Side-chain swaps in an antibody Fv against a Microbacterium TfoX domain protein

The target is a TfoX N-terminal domain-containing protein from Microbacterium.

Target sequence: MAESGLEEKRMFGTRAFLLNGRILVGTRKAGVLLVRVSEERGTELLTEPGVSVAVMGKKSMGASWLDIDPAVIEADEELMFWVDAARESAAD

Starting Fv, with the heavy and light chains each numbered sequentially: VH: EVHLQQSGPELVKPGASVKMSCKTSGYTSDDYLMHWMKQSHGKSLEWIGGIIPILELVTYNQKFKVRATLTVGRSSSTAYMDLRSLTSEDSAVYYCVREEKKGGDPSDVWGAGTTVTVSS VL: DIVLTQSPGSLTVSLGQRATISCRASESLIESGNNYLHWYQQKPGQSPKLLIYRASRLAFGIPARFNGSGSGTDFALTINPVEADDVATYFCQQNKHGVFTFGGGTKLEIK

In silico complex, binder last:
């Protein structure tokens, strides 16, 4: 019924994907993709090129919040990989 | 329960600046959107701007863009608005508003407001 | 900026009656099939509270005696029946282009 809970929303002119009102994926300044994952999954993904821990001001957000360099996201297929990764982490 | 605690009233002279704060208590997350609103006595609301801290996105009403700055503190539990070059027209109550949802429907949380009085 | 014009400026009704407040936008508020017009209630001495979003949907916890209607440029908030707790000022608000504007407000009083 409402099992998905996934919503794509424009926030200040940018696209964001939310699950149950919480941000899973969004676009930060300079086109950087912000992705929410489990800490375990984030640690695995940090070995990938273009992936780093998000920083909010001076605060490191830990391995559960990843910044993805737009240079490694060439098409919607790569974007959906990140959306799926975030969604799978939230489901567990 | 999410609650917003705004800083206390300000009495300032024309030309001064004020920096007001809005602290979230209760359940807190970093993925929120905060708006700032102005309401002059007996009048309607004006939107000053908004901030989404985790996305590092800030947007402003053009009327306020030169004089207003929206920021967050180290932990993001406190949002700030700095308003510069004040005139008597800036005397108003200023609200912070955190967008929230409950049961799939909007359930926005408002602070009680910060009263700014600019002496004439 | 999109201008929202509310009418009337003030309204006095008896308990149990219907109150209707009008909001007219200077341009259509439709985007992707949704009307980006919202209604707020502000009781004396209190912060505003969201009542209706996207023209006709109740915000969380809002009783069904509040009803939003209209589309495009012409919108209405209906309160039926009016209760003593409804003494407040009501504002419409739009956010179609990312710049939020509000109507001038309608003060509701109980006779």
């Amino acid at each position: 019924m409402a099992e998905s809970g996934l919503e794509e929303k424009r926030m200040f002119g940018t696209r964001a994907f939310l699950l149950n009102g919480r941000i899973l994926v969004g676009t930060r300044k300079a086109g950087v993709l912000l992705v929410r994952v489990s800490e375990e999954r984030g640690t695995e993904l940090l070995t990938e090129p273009g992936v780093s821990v998000a920083v909010m001001g001076k605060k490191s957000m830990g391995a559960s919040w990843l910044d993805i360099d737009p240079a490694v996201i060439e098409a919607d297929e790569e974007l959906m990989f990140w959306v799926d990764a975030a969604r799978e982490s939230a489901a567990d | 329960e999410v609650h917003l605690q705004q800083s206390g009233p300000e009495l300032v002279k024309p030309g001064a600046s004020v920096k007001m704060s809005c602290k979230t208590s209760g359940y807190t997350s970093d993925d929120y959107l905060m708006h700032w609103m102005k309401q002059s006595h007996g009048k309607s609301l004006e939107w000053i701007g908004g901030i989404i801290p985790i996305l590092e996105l800030v947007t402003y009403n053009q009327k306020f863009k030169v004089r207003a700055t929206l920021t967050v503190g180290r932990s993001s539990s406190t949002a700030y608005m700095d308003l510069r070059s004040l005139t008597s027209e800036d005397s108003a109550v200023y609200y912070c508003v955190r967008e929230e949802k409950k049961g799939g429907d909007p359930s926005d949380v408002w602070g009680a407001g910060t009263t700014v009085t600019v002496s004439s | 900026d999109i201008v929202l014009t509310q009418s009337p400026g003030s309204l006095t009704v008896s308990l149990g009656q219907r109150a209707t407040i009008s909001c007219r936008a200077s341009e259509s508020l439709i985007e992707s099939g949704n009307n980006y017009l919202h209604w707020y209630q502000q009781k004396p001495g209190q912060s505003p509270k969201l009542l209706i979003y996207r023209a006709s949907r109740l915000a969380f916890g809002i009783p069904a005696r509040f009803n939003g209607s209209g589309s495009g440029t012409d919108f209405a908030l209906t309160i039926n029946p009016v209760e003593a707790d409804d003494v407040a000022t009501y504002f419409c608000q739009q956010n179609k282009h990312g710049v939020f504007t509000f109507g001038g407000g309608t003060k509701l009083e109980i006779k």

All structures and binding effects here are computed predictions, not measurements.

1. The first round swaps heavy K101I in CDR-H3. The old lysine has no assignable contacts, because the starting design cannot be placed reliably on the target. The variant is predicted to be strongly affinity-enhancing and becomes the running best. The isoleucine rests against target M11, L18, G21 and I23. This patch is largely nonpolar, so it probably welcomes a branched hydrocarbon where a lysine would have to bury its charge.

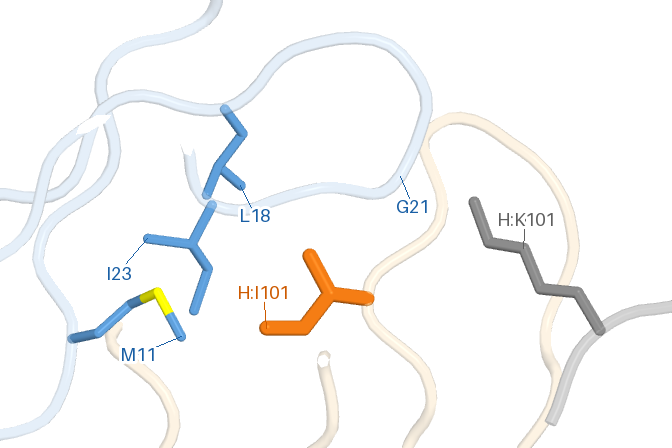
Heavy K101I near target M11, L18, G21 and I23, with the old side chain gray, the new one orange and target residues blue. Here and below, any dashes link polar atoms that lie close in one sampled model; the discussion ignores those that don't recur across predictions.

2. Light E31Y, in CDR-L1, replaces a glutamate that lies against target K9 and hydrogen-bonds to the backbone of R10. Against the running best, the computed outcome is positive for binding, and the swap is kept. The tyrosine hydrogen-bonds to target E8 and lies along E8, K9 and R10. Its ring likely covers the hydrocarbon stems of these charged residues without bringing another negative charge near E8. Elsewhere, heavy W47 reaches target F12 and heavy I101 reaches R22, while light H97 loses its packing against R10.

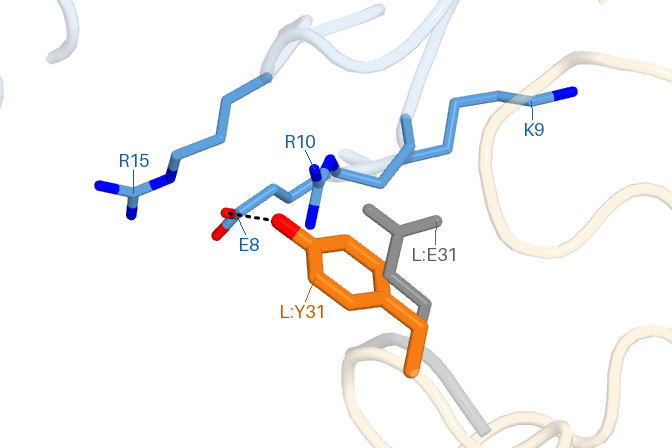
Light E31Y beside target E8, K9, R10 and R15.

3. Heavy L33Y changes a CDR-H1 leucine that sits against target M11 and F12. One would expect this variant to bind much more weakly than the running best, so it is dropped. The tyrosine touches the same residues, but heavy E99 loses its salt bridge to target K9, and heavy D31 and I101 lose packing against R22. The ring may be too bulky here, displacing its neighbours.

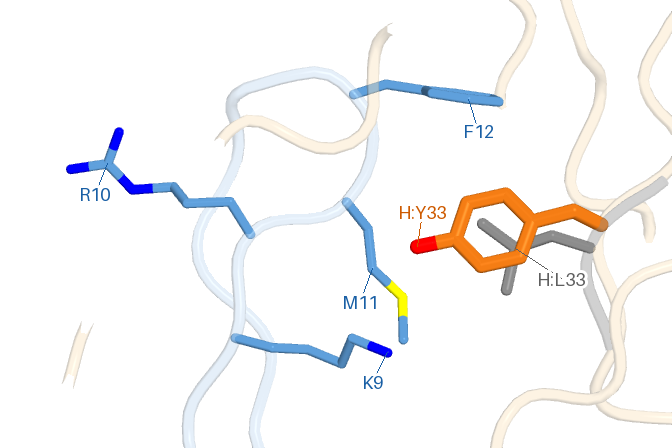
Heavy L33Y with target K9, R10, M11 and F12.

4. This round combines heavy T59L + light S32H. The threonine contacts target F12, and the serine only grazes E8. With both swaps in place, the binder is predicted to bind about as before, and neither is kept. The leucine still meets target F12 and the histidine gains a hydrogen bond and packing with E8, while heavy W47 leaves F12. The changes may offset each other or may each matter little.

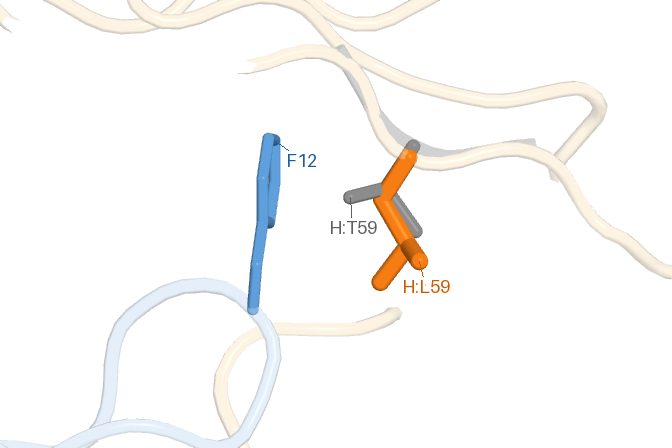
Heavy T59L next to target F12.

5. Heavy I52L + heavy L57S alters CDR-H2, where the isoleucine contacts target M11 and F12 and the leucine also contacts F12. The pair likely makes the Fv a far looser binder than the running best and is discarded. The model no longer settles on a dependable binding position. Reshaping one side chain and shrinking the other may break up the nonpolar cover around target F12, though this round cannot apportion the loss.

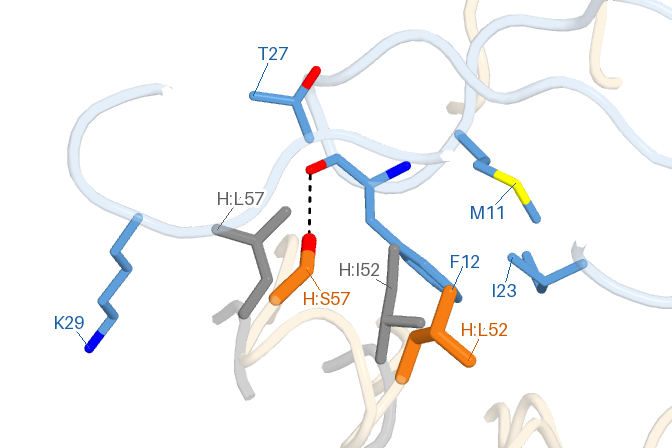
Heavy I52L + heavy L57S with target M11, F12, I23, T27 and K29.

6. Next is heavy L33P + heavy E100N. The leucine contacts target M11 and F12, while the CDR-H3 glutamate has no lasting partner on the target. The variant is predicted to be affinity-enhancing, and both swaps enter the running best. The proline touches only target M11, and the asparagine brushes K9. Heavy D31 and L55 gain target I23 and heavy I54 gains M56, while heavy I101 gives up R22 and I23 and heavy W47 gives up F12. A compact, rigid proline may let the loops seat differently, and removing an unpaired charge may help, but neither swap can be credited alone.

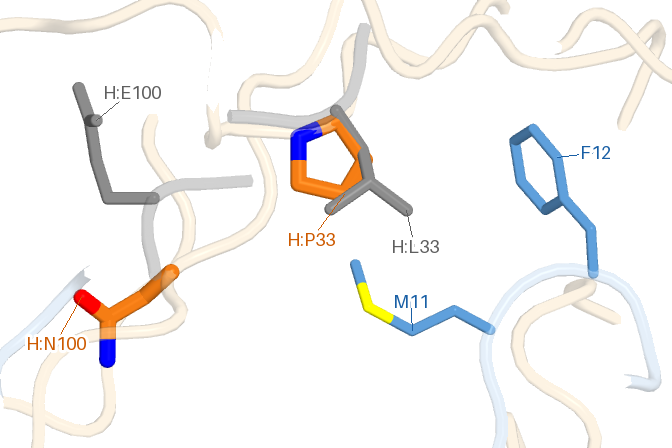
Heavy L33P + heavy E100N, with target M11 and F12.

7. In heavy Y27F + heavy I54G, the old tyrosine skims target R22 and the old isoleucine leans on M56 and W65. The computed outcome against the running best is strongly negative for binding, and the pair is rejected. No reliable placement remains. Glycine removes a hydrophobic contact and could loosen CDR-H2, which makes it the likelier cause, although the lost tyrosine hydroxyl may contribute.

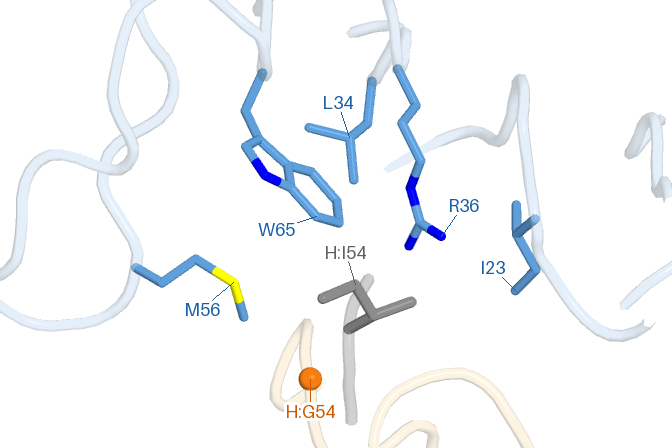
Heavy I54G with target I23, L34, R36, M56 and W65, the variant overlaid on the earlier design's pose.

8. Light Y31D replaces the tyrosine that hydrogen-bonds to target E8 and lies along E8, K9 and R10. One would expect weaker binding than with the running best, so the tyrosine stays. The aspartate makes only glancing contact with target R10, and heavy L57 loses R28 and K29. A short acid presumably cannot cover this stretch as the ring does, even with basic residues nearby.

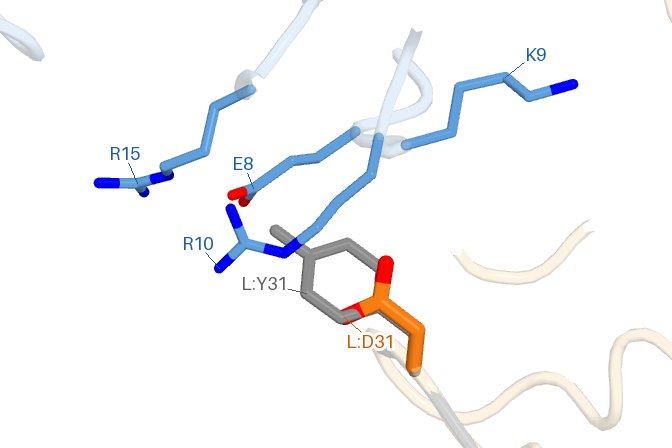
Light Y31D beside target E8, K9, R10 and R15.

9. Heavy P33S changes the proline resting on target M11. With the serine in place, the binder is predicted to hold the target much more loosely, and the swap is dropped. The serine hardly reaches target M11, and heavy L55, L57 and I101 lose I23, K29 and L18 respectively. New hydrogen bonds from light S32 and Y36 to target E8 do not compensate. Together with the tyrosine result, this suggests that heavy 33 needs a nonpolar side chain of modest size.

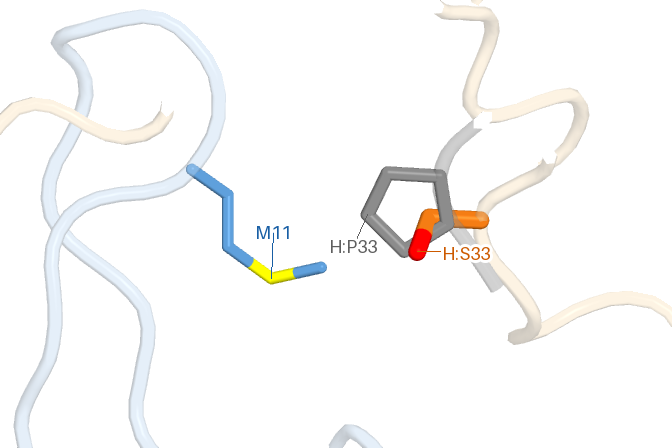
Heavy P33S next to target M11.

10. This round pairs heavy L57G + light Y31F. The leucine contacts target F12, R28 and K29, and the tyrosine spans E8 to R10 with a hydrogen bond to E8. The pair likely yields a far looser binder than the running best and is not kept. The complex can no longer be modelled with confidence. One swap deletes a hydrophobic side chain and the other a hydrogen-bonding hydroxyl, and either loss could be responsible.

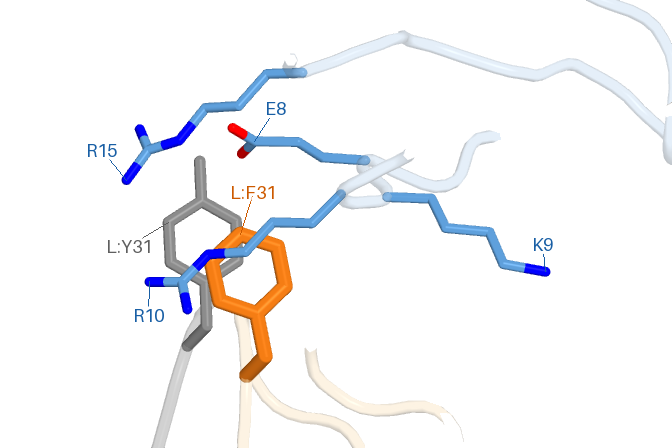
Light Y31F with target E8, K9, R10 and R15.

11. Heavy D31H replaces a CDR-H1 aspartate that forms salt bridges with target R22 and R36, touches R22 and I23, and hydrogen-bonds to the I23 backbone. The variant is predicted to be affinity-lowering and is set aside. The histidine keeps the backbone bond and contacts target I23 and W65, but the salt bridges vanish. Heavy I54 also shifts from target M56 to M61. Charge pairing with the arginines appears to be worth more than the ring's packing.

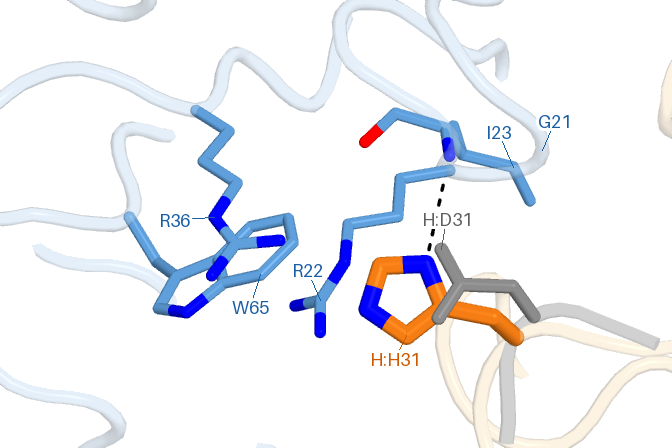
Heavy D31H among target G21, R22, I23, R36 and W65.

12. Heavy I52L is now tried alone, again replacing the isoleucine against target M11 and F12. Compared with the running best, the computed outcome is strongly negative for binding, so the isoleucine stays. The leucine keeps both contacts and adds target I23, but heavy L55 loses I23, heavy L57 loses K29 and heavy D31 loses packing against R22. Moving the branch point may nudge these neighbours out of place. This swap could also account for much of the loss in round 5.

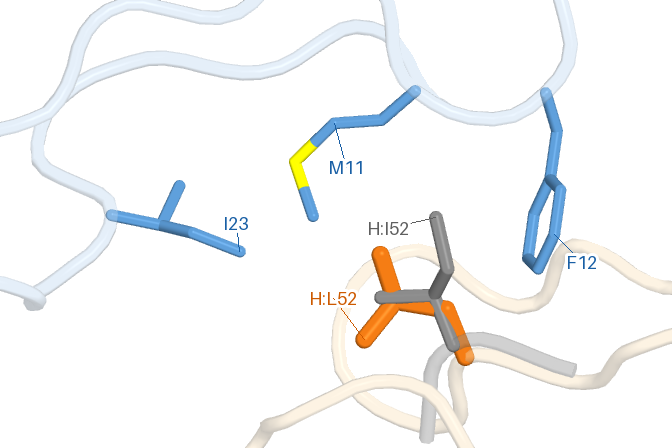
Heavy I52L with target M11, F12 and I23.

13. Heavy I101V shortens the isoleucine that contacts target L18 and G21. One would expect the variant to bind more weakly than the running best, and it is dropped. The valine touches only target G21, while heavy K102 loses G21 and heavy D31 loses packing against R22. Valine is nonpolar but seems too short to reach target L18.

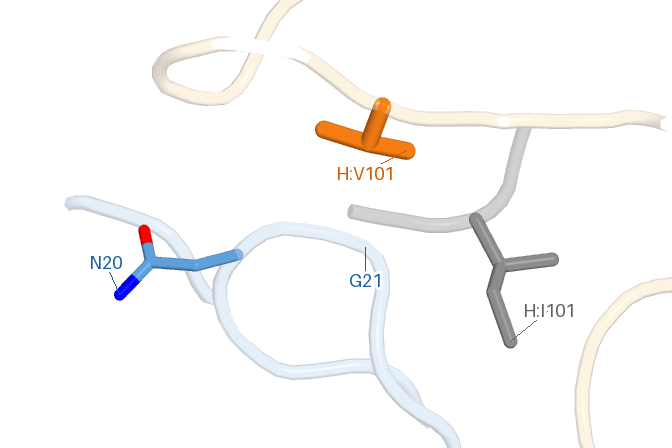
Heavy I101V near target N20 and G21.

14. Light Y31E restores the starting glutamate in place of the tyrosine lying along target E8, K9 and R10. With this swap, the binder is predicted to bind much more loosely, so it is rejected. The glutamate finds no steady partner, heavy E99 loses its salt bridge to target K9, and heavy L57 loses R28 and K29. Both acids fare worse than tyrosine here, probably because they lack its broad face and are repelled by target E8.

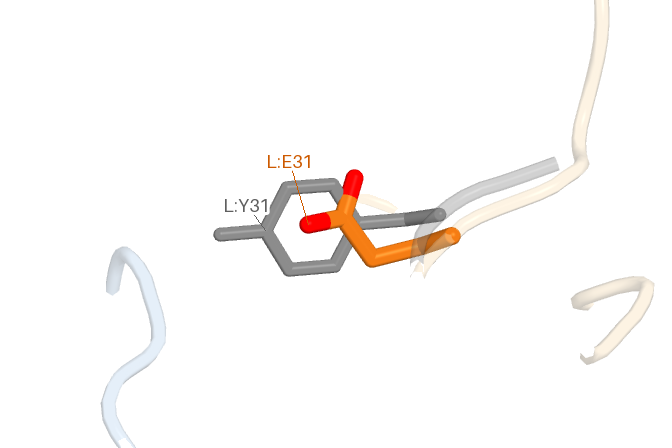
Light Y31E, with no target residue close enough to be drawn.

15. Light R54T changes a CDR-L2 arginine that forms a salt bridge with target E7 but also lies near the positive K9. The swap likely leaves the Fv neither tighter nor looser than the running best, and it is not adopted. The threonine makes no persistent target contact. The lost attraction and the relieved repulsion may roughly cancel.

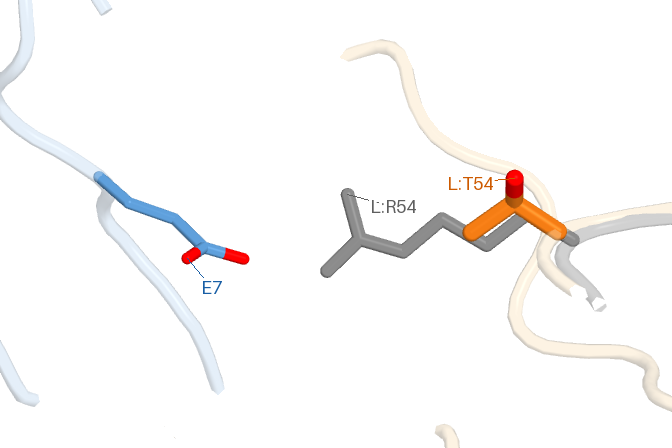
Light R54T near target E7.

16. Heavy N100H replaces the asparagine that just brushes target K9. The variant is predicted to be affinity-lowering and is not kept. The histidine has no stable target contact. Heavy S29 and Y32 gain target R22 and heavy D30 gains M56, while heavy L57 loses F12 and K29 and heavy I101 loses L18. The binder seems to shift, but the contacts at heavy 100 do not explain why.

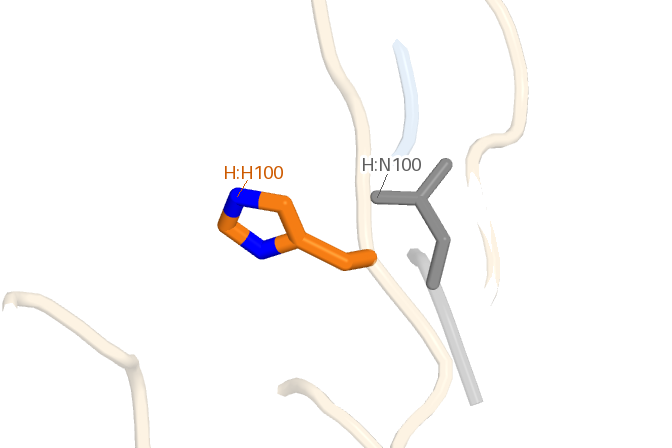
Heavy N100H, with no target residue near enough to be shown.

The best design overall is the one from round 6, carrying heavy L33P + heavy E100N + heavy K101I + light E31Y. It is predicted to bind far better than the start, with a confidently modelled interface.

Final sequences: VH: EVHLQQSGPELVKPGASVKMSCKTSGYTSDDYPMHWMKQSHGKSLEWIGGIIPILELVTYNQKFKVRATLTVGRSSSTAYMDLRSLTSEDSAVYYCVRENIKGGDPSDVWGAGTTVTVSS VL: DIVLTQSPGSLTVSLGQRATISCRASESLIYSGNNYLHWYQQKPGQSPKLLIYRASRLAFGIPARFNGSGSGTDFALTINPVEADDVATYFCQQNKHGVFTFGGGTKLEIK

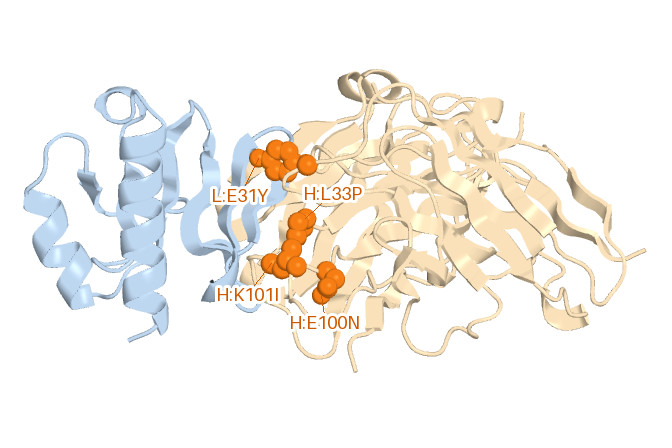
The final complex, with the target pale blue, the binder pale orange and side chains that differ from the start as orange spheres.

The predictions favor a closely fitted nonpolar centre. Target M11 and F12 are met by heavy P33 and I52, with heavy H35, L57, T59 and light V99 also around F12, and light H97 hydrogen-bonding to the backbone of F12 and G13. Target L18 and G21 suit isoleucine at heavy 101. Heavy I54 covers target M56 and W65 and heavy L55 covers I23, G26 and L34, though neither is tested alone.

Around that centre, the predictions favor aspartate at heavy 31 for target R22 and R36, and tyrosine at light 31 along target E8 to R10. Heavy E56 and E99 pair with target R28 and K9 in the model but are untested, while the salt bridge from light R54 to target E7 appears dispensable.

The predictions argue against lysine or valine at heavy 101, tyrosine or serine at heavy 33, leucine at heavy 52, histidine at heavy 31 or 100, and acids at light 31. Shrinking heavy 54 or 57 also looks risky, on the evidence of paired swaps only. Even an added contact can come with weaker predicted binding when neighbouring residues lose theirs.